User: The target is a DNA-binding XRE family transcriptional regulator from Rhodobacterales: MRPDIILTPSDLAHVLKRRRKEFGVRQEELAGLFALSRFTVIAAESGEGDPKLSTVLKLVEALGLRLVAIPNVVADRLVLPDPPPPPPDHVDVDDADWEIGEGPQ

The starting design is a nanobody: QVKLEESGGGSVQAGGSLRLSCAASGHSGIIINRGWFRQVPGKEREGVARINPRSGSTWYADSVRDRFTISQDNAKNTVYLQMNSLKLEDTAIYYCTLVTPDTGGRDYLGRVWGQGTQVTVSS

Predicted complex (target, then binder):
């Protein structure tokens, strides 16, 4: 498989959201586990924010990823092992919602 | 060094029942969720059932809803999959899995897989 190329906040948001869903983890769970606000996670996954670099690095690490700097000529030749397939449809995780009745303030 | 060990697989006639077990060892941290995937040779691995150990919330694939029940025994660090009313389509290798931030002493999410156990349903 080819690696995901991240050029924009939207590219980053897509990668973060997909990775979180692959783990079956809710946004509020991810936030709580790694000392982030849920609004920070929601904003990063929206693709419309401009998250701080420190936030990006924290989310990337929390989801078991690394940022690497690779010359384009090397990156063009990268082939990654196929990942295990994600769960089919409907992992029970919210995209932007919370568990009902709480509001974690 | 989290290790998962499945048991309880085997052969059964359609309409029968089996219970799978998956014991976790070498783990001392938080488990975010745990559950079961299955794979028919030549096809993609698919999710079957998942439980959140803290809340007790469960999820099931539509194909197994109302026939399979996931449960856990915290004292034994074990998750179970009760499979009732088995169909030919349920024939697969069943893999247990869990998600934890503590896979190697680093603070990031990781998924651990068992080695798989065969379930065969015959007519």
């Amino acid at each position: 498989m080819r690696p995901d190329i991240i050029l924009t906040p939207s590219d980053l948001a897509h990668v973060l959201k997909r990775r979180r869903k692959e783990f079956g983890v809710r946004q509020e769970e991810l936030a709580g586990l790694f000392a982030l606000s849920r609004f920070t996670v929601i904003a990063a996954e929206s693709g419309e924010g401009d998250p701080k670099l420190s936030t990006v690095l924290k989310l990337v690490e929390a989801l078991g990823l690394r940022l690497v700097a690779i010359p384009n000529v090397v990156a063009d030749r990268l082939v990654l092992p196929d990942p295990p397939p994600p769960p089919p449809d409907h992992v029970d995780v919210d995209d932007a919602d919370w568990e009902i009745g709480e509001g974690p303030q | 060094q989290v290790k998962l060990e499945e048991s309880g697989g085997g052969s059964v006639q359609a309409g029968g029942s089996l219970r799978l077990s998956c014991a976790a060892s070498g783990h001392s941290g938080i488990i975010i969720n745990r559950g079961w995937f299955r794979q028919v040779p030549g096809k993609e691995r698919e999710g079957v059932a998942r439980i959140n150990p803290r809340s007790g919330s469960t999820w099931y694939a539509d194909s197994v809803r109302d026939r399979f029940t996931i449960s856990q025994d915290n004292a034994k660090n074990t998750v179970y999959l009760q499979m009732n009313s088995l169909k030919l389509e349920d024939t697969a290798i069943y893999y247990c899995t869990l998600v934890t931030p503590d896979t190697g002493g680093r603070d990031y999410l990781g998924r651990v897989w068992g080695q798989g156990t065969q379930v065969t349903v015959s007519s």

How does it sit?

Model: Binder Val99, Leu109 and Arg111 in CDR3 gather around target Phe23. Leu109 also meets target Val25 and Phe34, and CDR1 Ile32 rests on target Leu33. Binder Asn33 and Asn52 add hydrogen bonds, while Phe37, Arg45 and Trp59 meet the target's proline-rich tail. Numbering is sequential along each chain, not an antibody scheme. All structures and binding effects here are computed, with no experimental test.

User: The first candidate is Asn33Thr/Leu109Arg/Arg111His. Asn33 hydrogen-bonds to the backbone of target Phe23 and Gly24, Arg111 to that of Glu22, and Leu109 lies among hydrophobic side chains. What happens?

Model: This is predicted to diminish binding greatly, leaving no reliable pose. Burying a charge at 109 is probably costly, though the shorter side chains at 33 and 111 may also miss their hydrogen bonds.

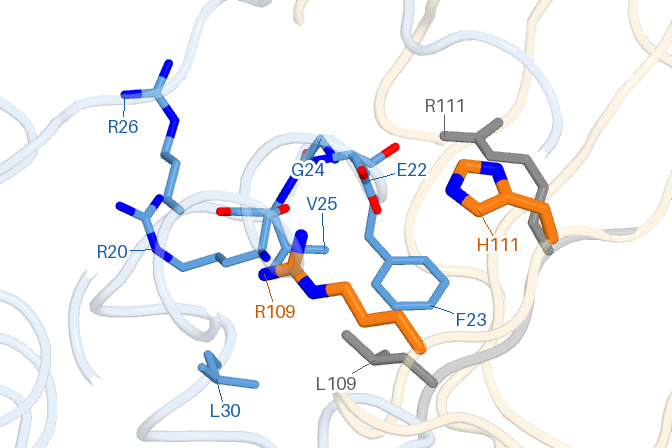
Leu109Arg/Arg111His near target Glu22, Phe23 and Val25, with old side chains gray, new ones orange and target residues blue. Here and below, any dashes link polar atoms that lie close in one sampled model; some don't hold up in repeat predictions, and the text doesn't count them.

User: What about Leu109Tyr/Gly110Met? Leu109 contacts target Phe23, Val25 and Phe34, and neighboring Gly110 grazes Phe23.

Model: The pair is computed to be highly unfavorable, and its placement is uncertain. Tyrosine's hydroxyl may suit the hydrophobic patch poorly, or methionine may crowd Phe23.

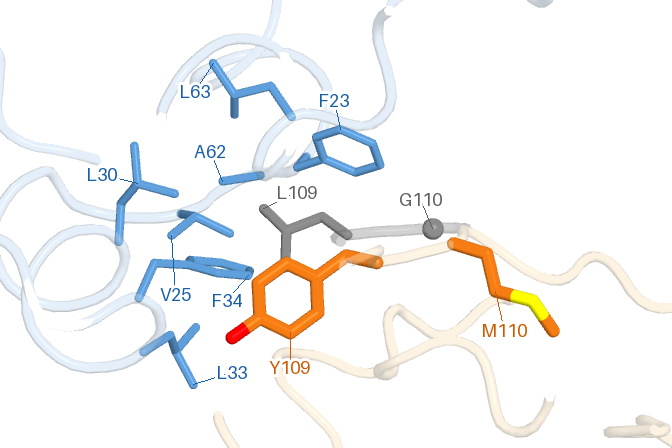
Leu109Tyr/Gly110Met beside target Phe23, Val25 and Phe34.

User: And Asn33Phe/Tyr108Leu/Arg111Thr? Tyr108 lies against target Ala62 and Gly64, while the other two bond to the target's backbone.

Model: Predicted binding diminishes sharply, with no dependable structure. Phenylalanine cannot make asparagine's side-chain hydrogen bonds, threonine lacks arginine's reach, and leucine loses the flat ring. Any of these could matter.

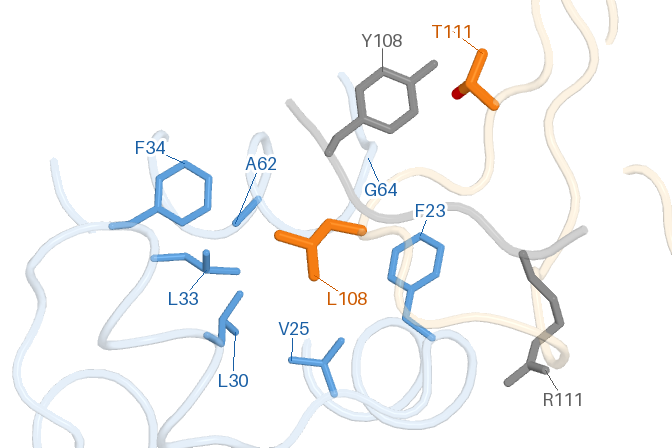
Tyr108Leu/Arg111Thr near target Phe23, Ala62 and Gly64.

User: Next is Arg50Pro/Asn52Leu/Asp107Tyr. In CDR2, Arg50 brushes target Gly24, Val91 and Asp92, and Asn52 hydrogen-bonds to Glu29. CDR3 Asp107 skims target Phe34.

Model: The result is computed to be very unfavorable, and no convincing pose emerges. Leucine cannot bond to Glu29, and proline may distort the binder's strand. The starting design remains the parent, the best so far.

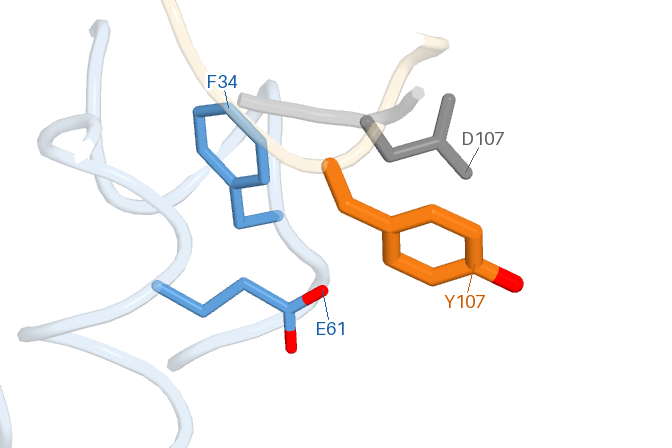
Asp107Tyr beside target Phe34 and Glu61.

User: How does Arg54Ala/Gly110Ala fare? Arg54 in CDR2 has no consistent partner, and Gly110 just reaches target Phe23.

Model: It is predicted to boost binding and becomes the parent. Ala54 stays free and Ala110 still only grazes Phe23, so contacts don't explain the gain. Alanine might stiffen CDR3 without much added bulk.

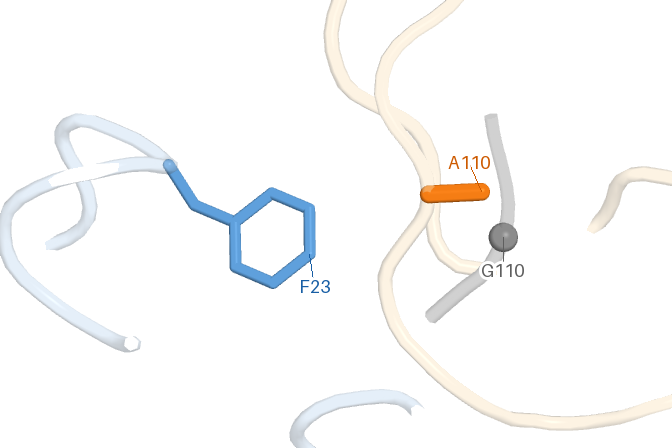
Gly110Ala next to target Phe23.

User: Then Ser55Asp/Gly56Asp/Pro101Leu? The two CDR2 residues make no steady contact, and Pro101 in CDR3 lightly touches target Leu33 and Phe34.

Model: These are computed to be favorable, and all carry forward. The pose shifts: Leu101 packs against Phe34, Asp55 brushes target Arg26, Asp56 stays free, and Leu109 loses target Val25. Hydrophobic packing and an acid near arginine could both help.

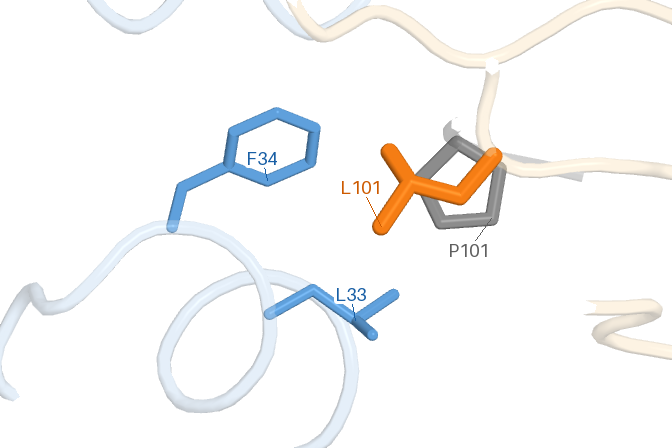
Pro101Leu beside target Leu33 and Phe34.

User: What of Arg34Met/Asp102Val/Asp107Asn? Arg34 in CDR1 and Asp102 in CDR3 lack steady partners, and Asp107 skims target Phe34, Glu61 and Ala62.

Model: Predicted binding gets a boost, making this the parent. Contacts at these positions are unchanged and offer no explanation. Each substitution removes a charge, which might affect the loops themselves.

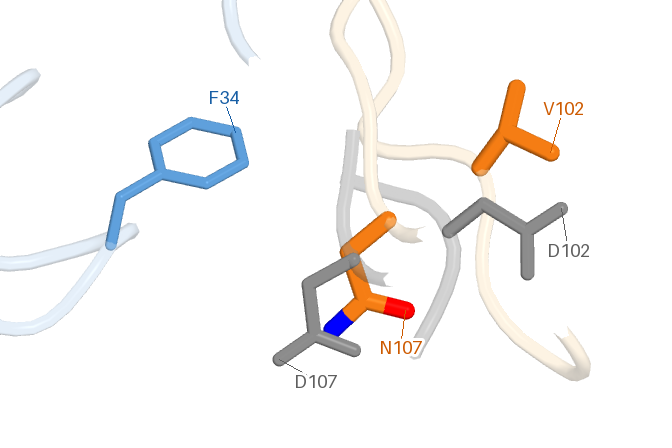
Asp102Val/Asp107Asn with target Phe34.

User: Consider Asn52Asp/Val99Leu. Asn52 bonds to target Glu29, and Val99 sits against target Phe23.

Model: Though both look conservative, together they are computed to be strongly unfavorable, with no trustworthy pose. Aspartate would face another acid without asparagine's hydrogen-bond donor, and leucine may be too long beside Phe23.

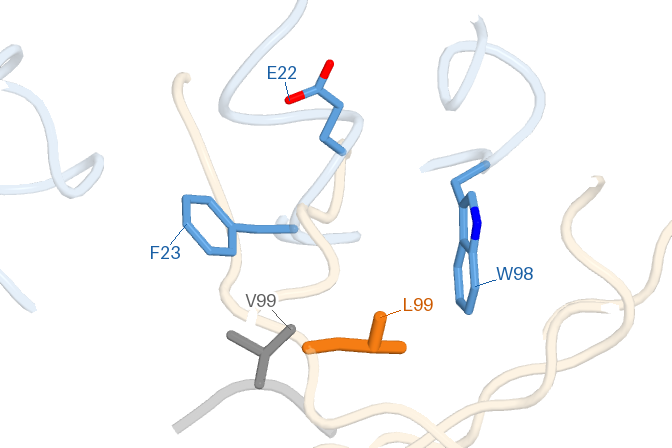
Val99Leu near target Glu22, Phe23 and Trp98.

User: And Gly35Phe/Leu109Ser? Gly35 in CDR1 has no lasting contact. Leu109 covers target Phe23 and Phe34 and shares a backbone hydrogen bond with Ala62.

Model: Binding is predicted to diminish steeply, and the placement becomes unreliable. Serine probably leaves the hydrophobic patch uncovered, while a ring at 35 may not fit the nanobody.

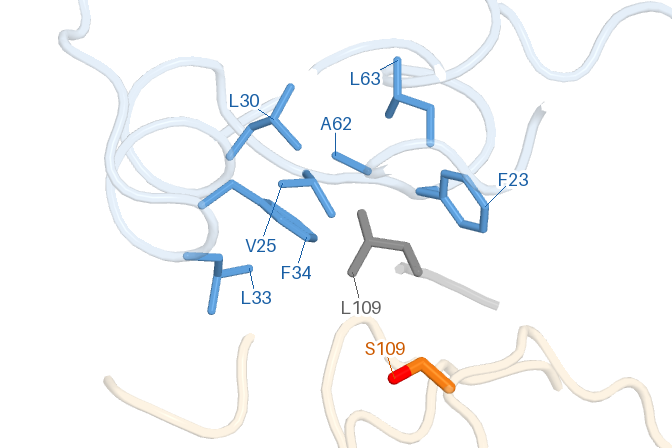
Leu109Ser among target Phe23, Leu30 and Phe34.

User: What about Asn107Asp/Tyr108Phe? Asn107 brushes target Phe34, Glu61 and Ala62, and Tyr108 rests on Ala62 and Gly64.

Model: The computed effect is about neutral, so the parent stays. The pose moves, but both positions keep their partners. The hydroxyl at 108 seems dispensable, as does the earlier charge removal at 107.

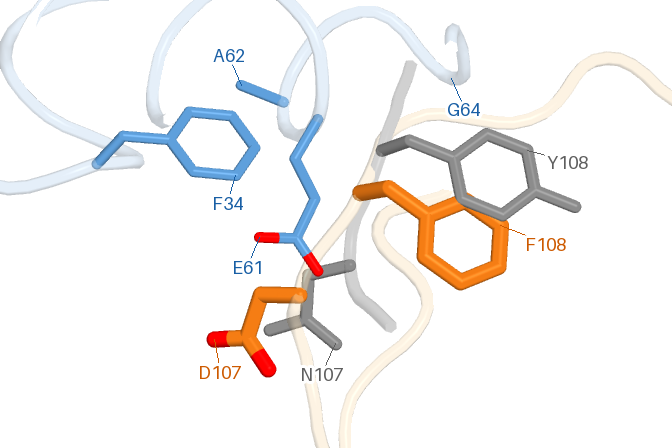
Asn107Asp/Tyr108Phe near target Phe34, Glu61, Ala62 and Gly64.

User: Suppose it is Arg106Gly/Asn107Asp. Arg106 in CDR3 now forms a salt bridge with target Glu61, beside Asn107's light contacts.

Model: Predicted binding hardly changes, and neither is kept. In a shifted pose, Gly106 only grazes Glu61, while Asp107 settles against target Phe34. The salt bridge may be worth little, or the new packing may compensate.

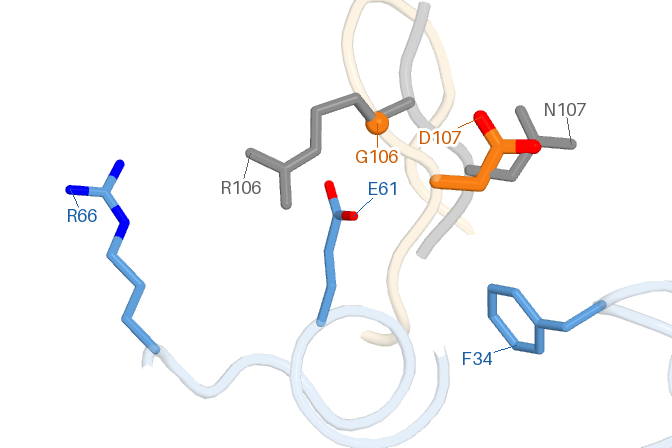
Arg106Gly/Asn107Asp near target Phe34, Glu61 and Arg66.

User: Next comes Ile31Phe/Asn107Ser/Ala110Gly. Ile31 in CDR1 has no steady partner, Asn107 skims target Phe34, Glu61 and Ala62, and Ala110 skims Phe23.

Model: This is computed to be markedly unfavorable. The pose shifts and binder Phe37 gains target Pro88, but the substituted positions keep their contacts, leaving the loss unexplained. Giving up Ala110, part of an earlier gain, may contribute.

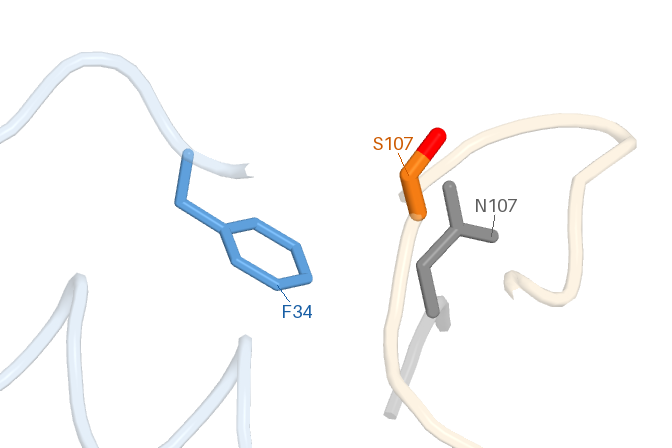
Asn107Ser beside target Phe34.

User: How about Asn33Asp/Ser57Lys/Leu109Phe? Asn33 bonds to the backbone of target Phe23 and Gly24, Ser57 in CDR2 is free, and Leu109 covers Phe23 and Phe34.

Model: It is predicted to diminish binding. Phe109 spreads over target Phe23, Val25, Leu30, Leu33 and Phe34, keeping the Ala62 bond, but Asp33 loses its hydrogen bonds. Lys57 packs on target Trp98 and Ile100, close to the like charge of Arg26. As the pose shifts, binder Ile32 trades target Leu33 for Val25. The polar penalties may outweigh the extra packing.

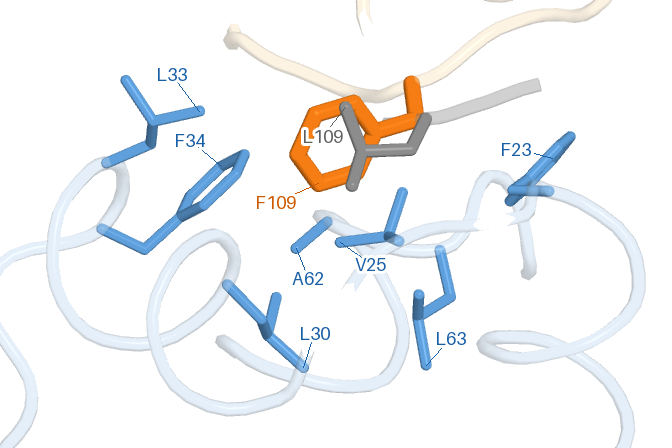
Leu109Phe among target Phe23, Val25, Leu30, Leu33 and Phe34.

User: And Ile32Trp/Arg106Ser? Ile32 rests on target Leu33, and Arg106 pairs with target Glu61.

Model: A large unfavorable effect is computed. In an altered pose, Trp32 reaches target Val25 as well as Leu33, and Ser106 touches Glu61 without a salt bridge. Since an earlier candidate tolerates losing that bridge, tryptophan's bulk is the likelier cause.

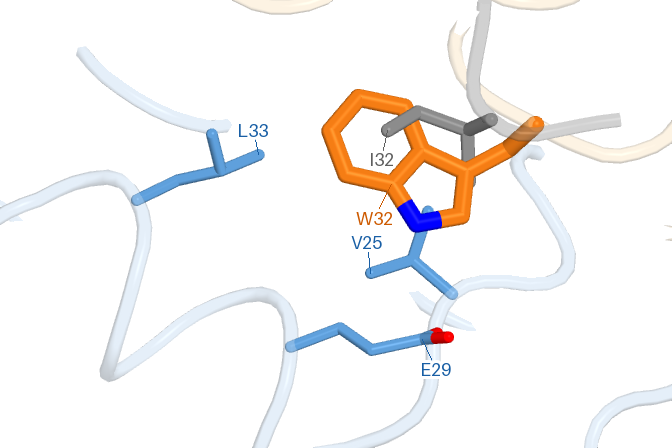
Ile32Trp near target Val25, Glu29 and Leu33.

User: What about Ile32Trp/Tyr108Met, replacing the contacts on target Leu33 and on Ala62 and Gly64?

Model: This is predicted to diminish binding severely, with no credible pose. Suspicion of Trp32 grows, though losing the ring at 108 may add to the damage.

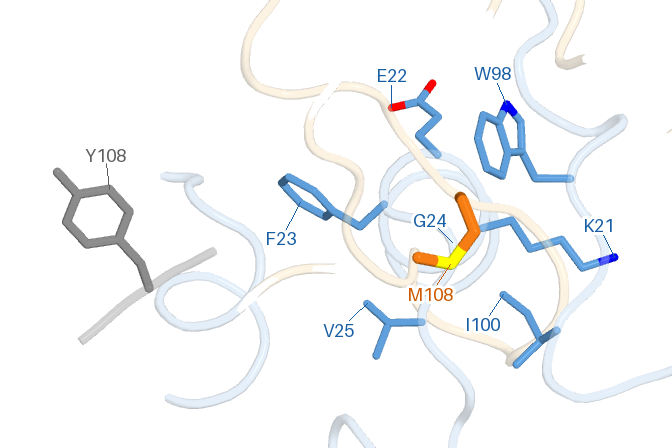
Tyr108Met with target Glu22, Phe23, Gly24 and Trp98.

User: Then Thr100Leu/Gly105Arg, at two CDR3 positions without steady target contact?

Model: Computed binding is essentially level, and the parent stands. The pose shifts, but neither new side chain finds a partner, which may be why little changes.

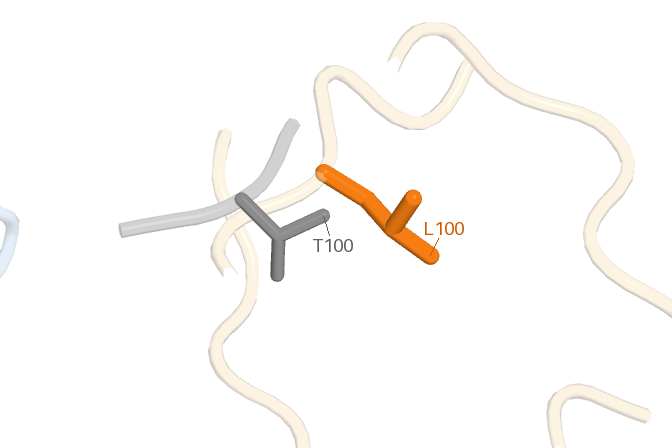
Thr100Leu, with no target residue close enough to show.

User: What does Gly35Ser/Asp55Glu do? Neither residue holds a steady contact in this parent.

Model: It is predicted to make little difference and is not adopted. With the pose shifted, Ser35 stays free and binder Phe37 gains target Pro87. Glu55 forms a salt bridge with target Arg26 but also nears Glu29, so attraction and repulsion may cancel.

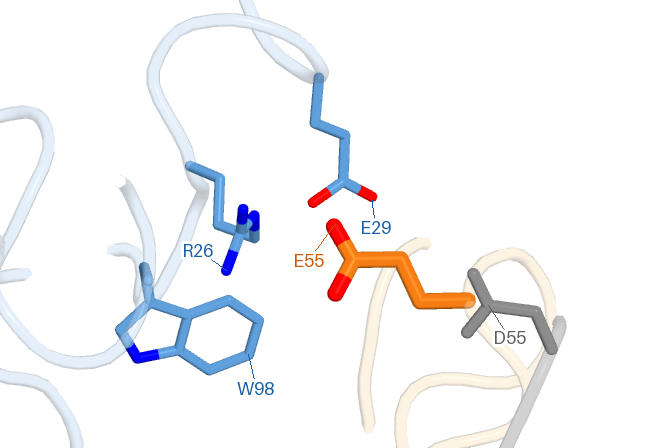
Asp55Glu near target Arg26, Glu29 and Trp98.

User: And Pro53Ile/Thr100Leu? Neither Pro53 in CDR2 nor Thr100 consistently touches the target.

Model: The pair is computed to be favorable and becomes the parent. Neither gains a contact, so the effect may come through loop shape. Leu100 appears in a neutral candidate too, which hints at Ile53 without isolating it.

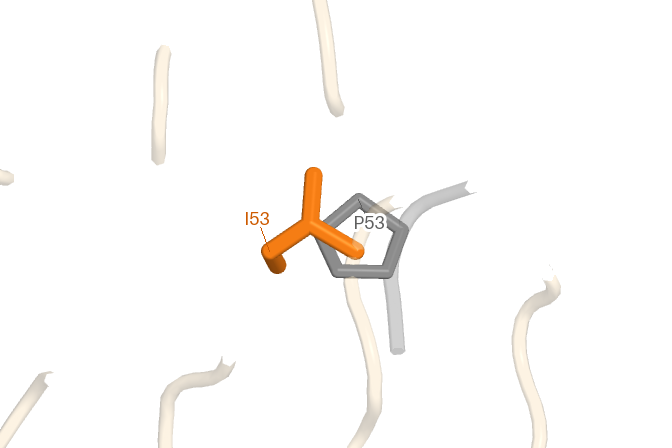
Pro53Ile, with no target residue near enough to draw.

User: What about Ser57Gly/Trp59Gly in CDR2? Ser57 brushes target Arg26, and Trp59 now lies on target Asp97 and Trp98.

Model: Predicted binding is about the same, so the parent is retained. The pose shifts, Gly57 is free, Gly59 grazes target Pro88 and Val91, and binder Phe37 gains Pro87. The target's tail may be flexible enough to settle elsewhere.

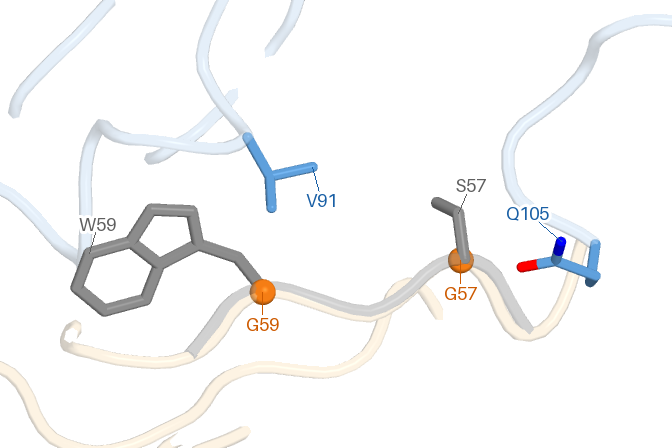
Ser57Gly/Trp59Gly with target Val91 and Gln105.

User: Which design is best overall?

Model: The one carrying Arg34Met/Pro53Ile/Arg54Ala/Ser55Asp/Gly56Asp/Thr100Leu/Pro101Leu/Asp102Val/Asp107Asn/Gly110Ala: QVKLEESGGGSVQAGGSLRLSCAASGHSGIIINMGWFRQVPGKEREGVARINIADDSTWYADSVRDRFTISQDNAKNTVYLQMNSLKLEDTAIYYCTLVLLVTGGRNYLARVWGQGTQVTVSS

It is predicted to bind far better than the start, with a confidently modeled interface.

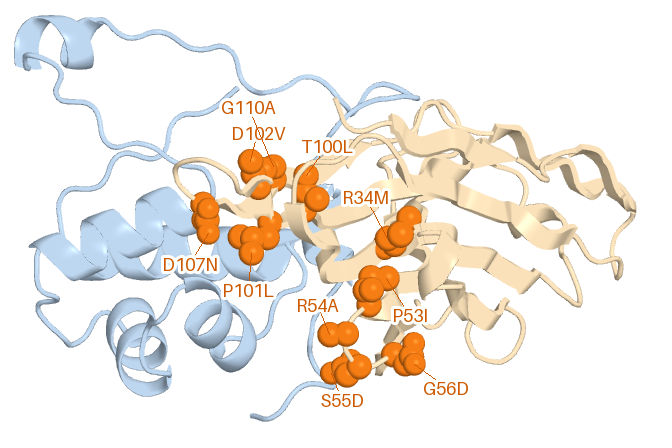
The final complex, with the target pale blue, the binder pale orange and side chains that differ from the start as orange spheres.

User: What does this target want from a binder?

Model: The predictions favor moderately sized hydrophobic side chains on its helical patch: binder Val99 and Leu109 on target Phe23, Leu101 and Leu109 on Phe34, and Ile32 on Leu33. They also favor a small residue at 110 and an aromatic ring at 108, over target Ala62 and Gly64.

Around that patch, they favor hydrogen-bond donors: binder Asn33 and Arg111 for the target backbone from Glu22 to Gly24, and Asn52 for Glu29. Binder Asp55 pairs with target Arg26. The salt bridge from Arg106 and the packing of Trp59 appear more dispensable.

They argue against tryptophan at 32, acids at 33 or 52, and polar or charged residues at 109. Because substitutions always come in groups, and several gains bring no new contact, each single-position preference remains an inference.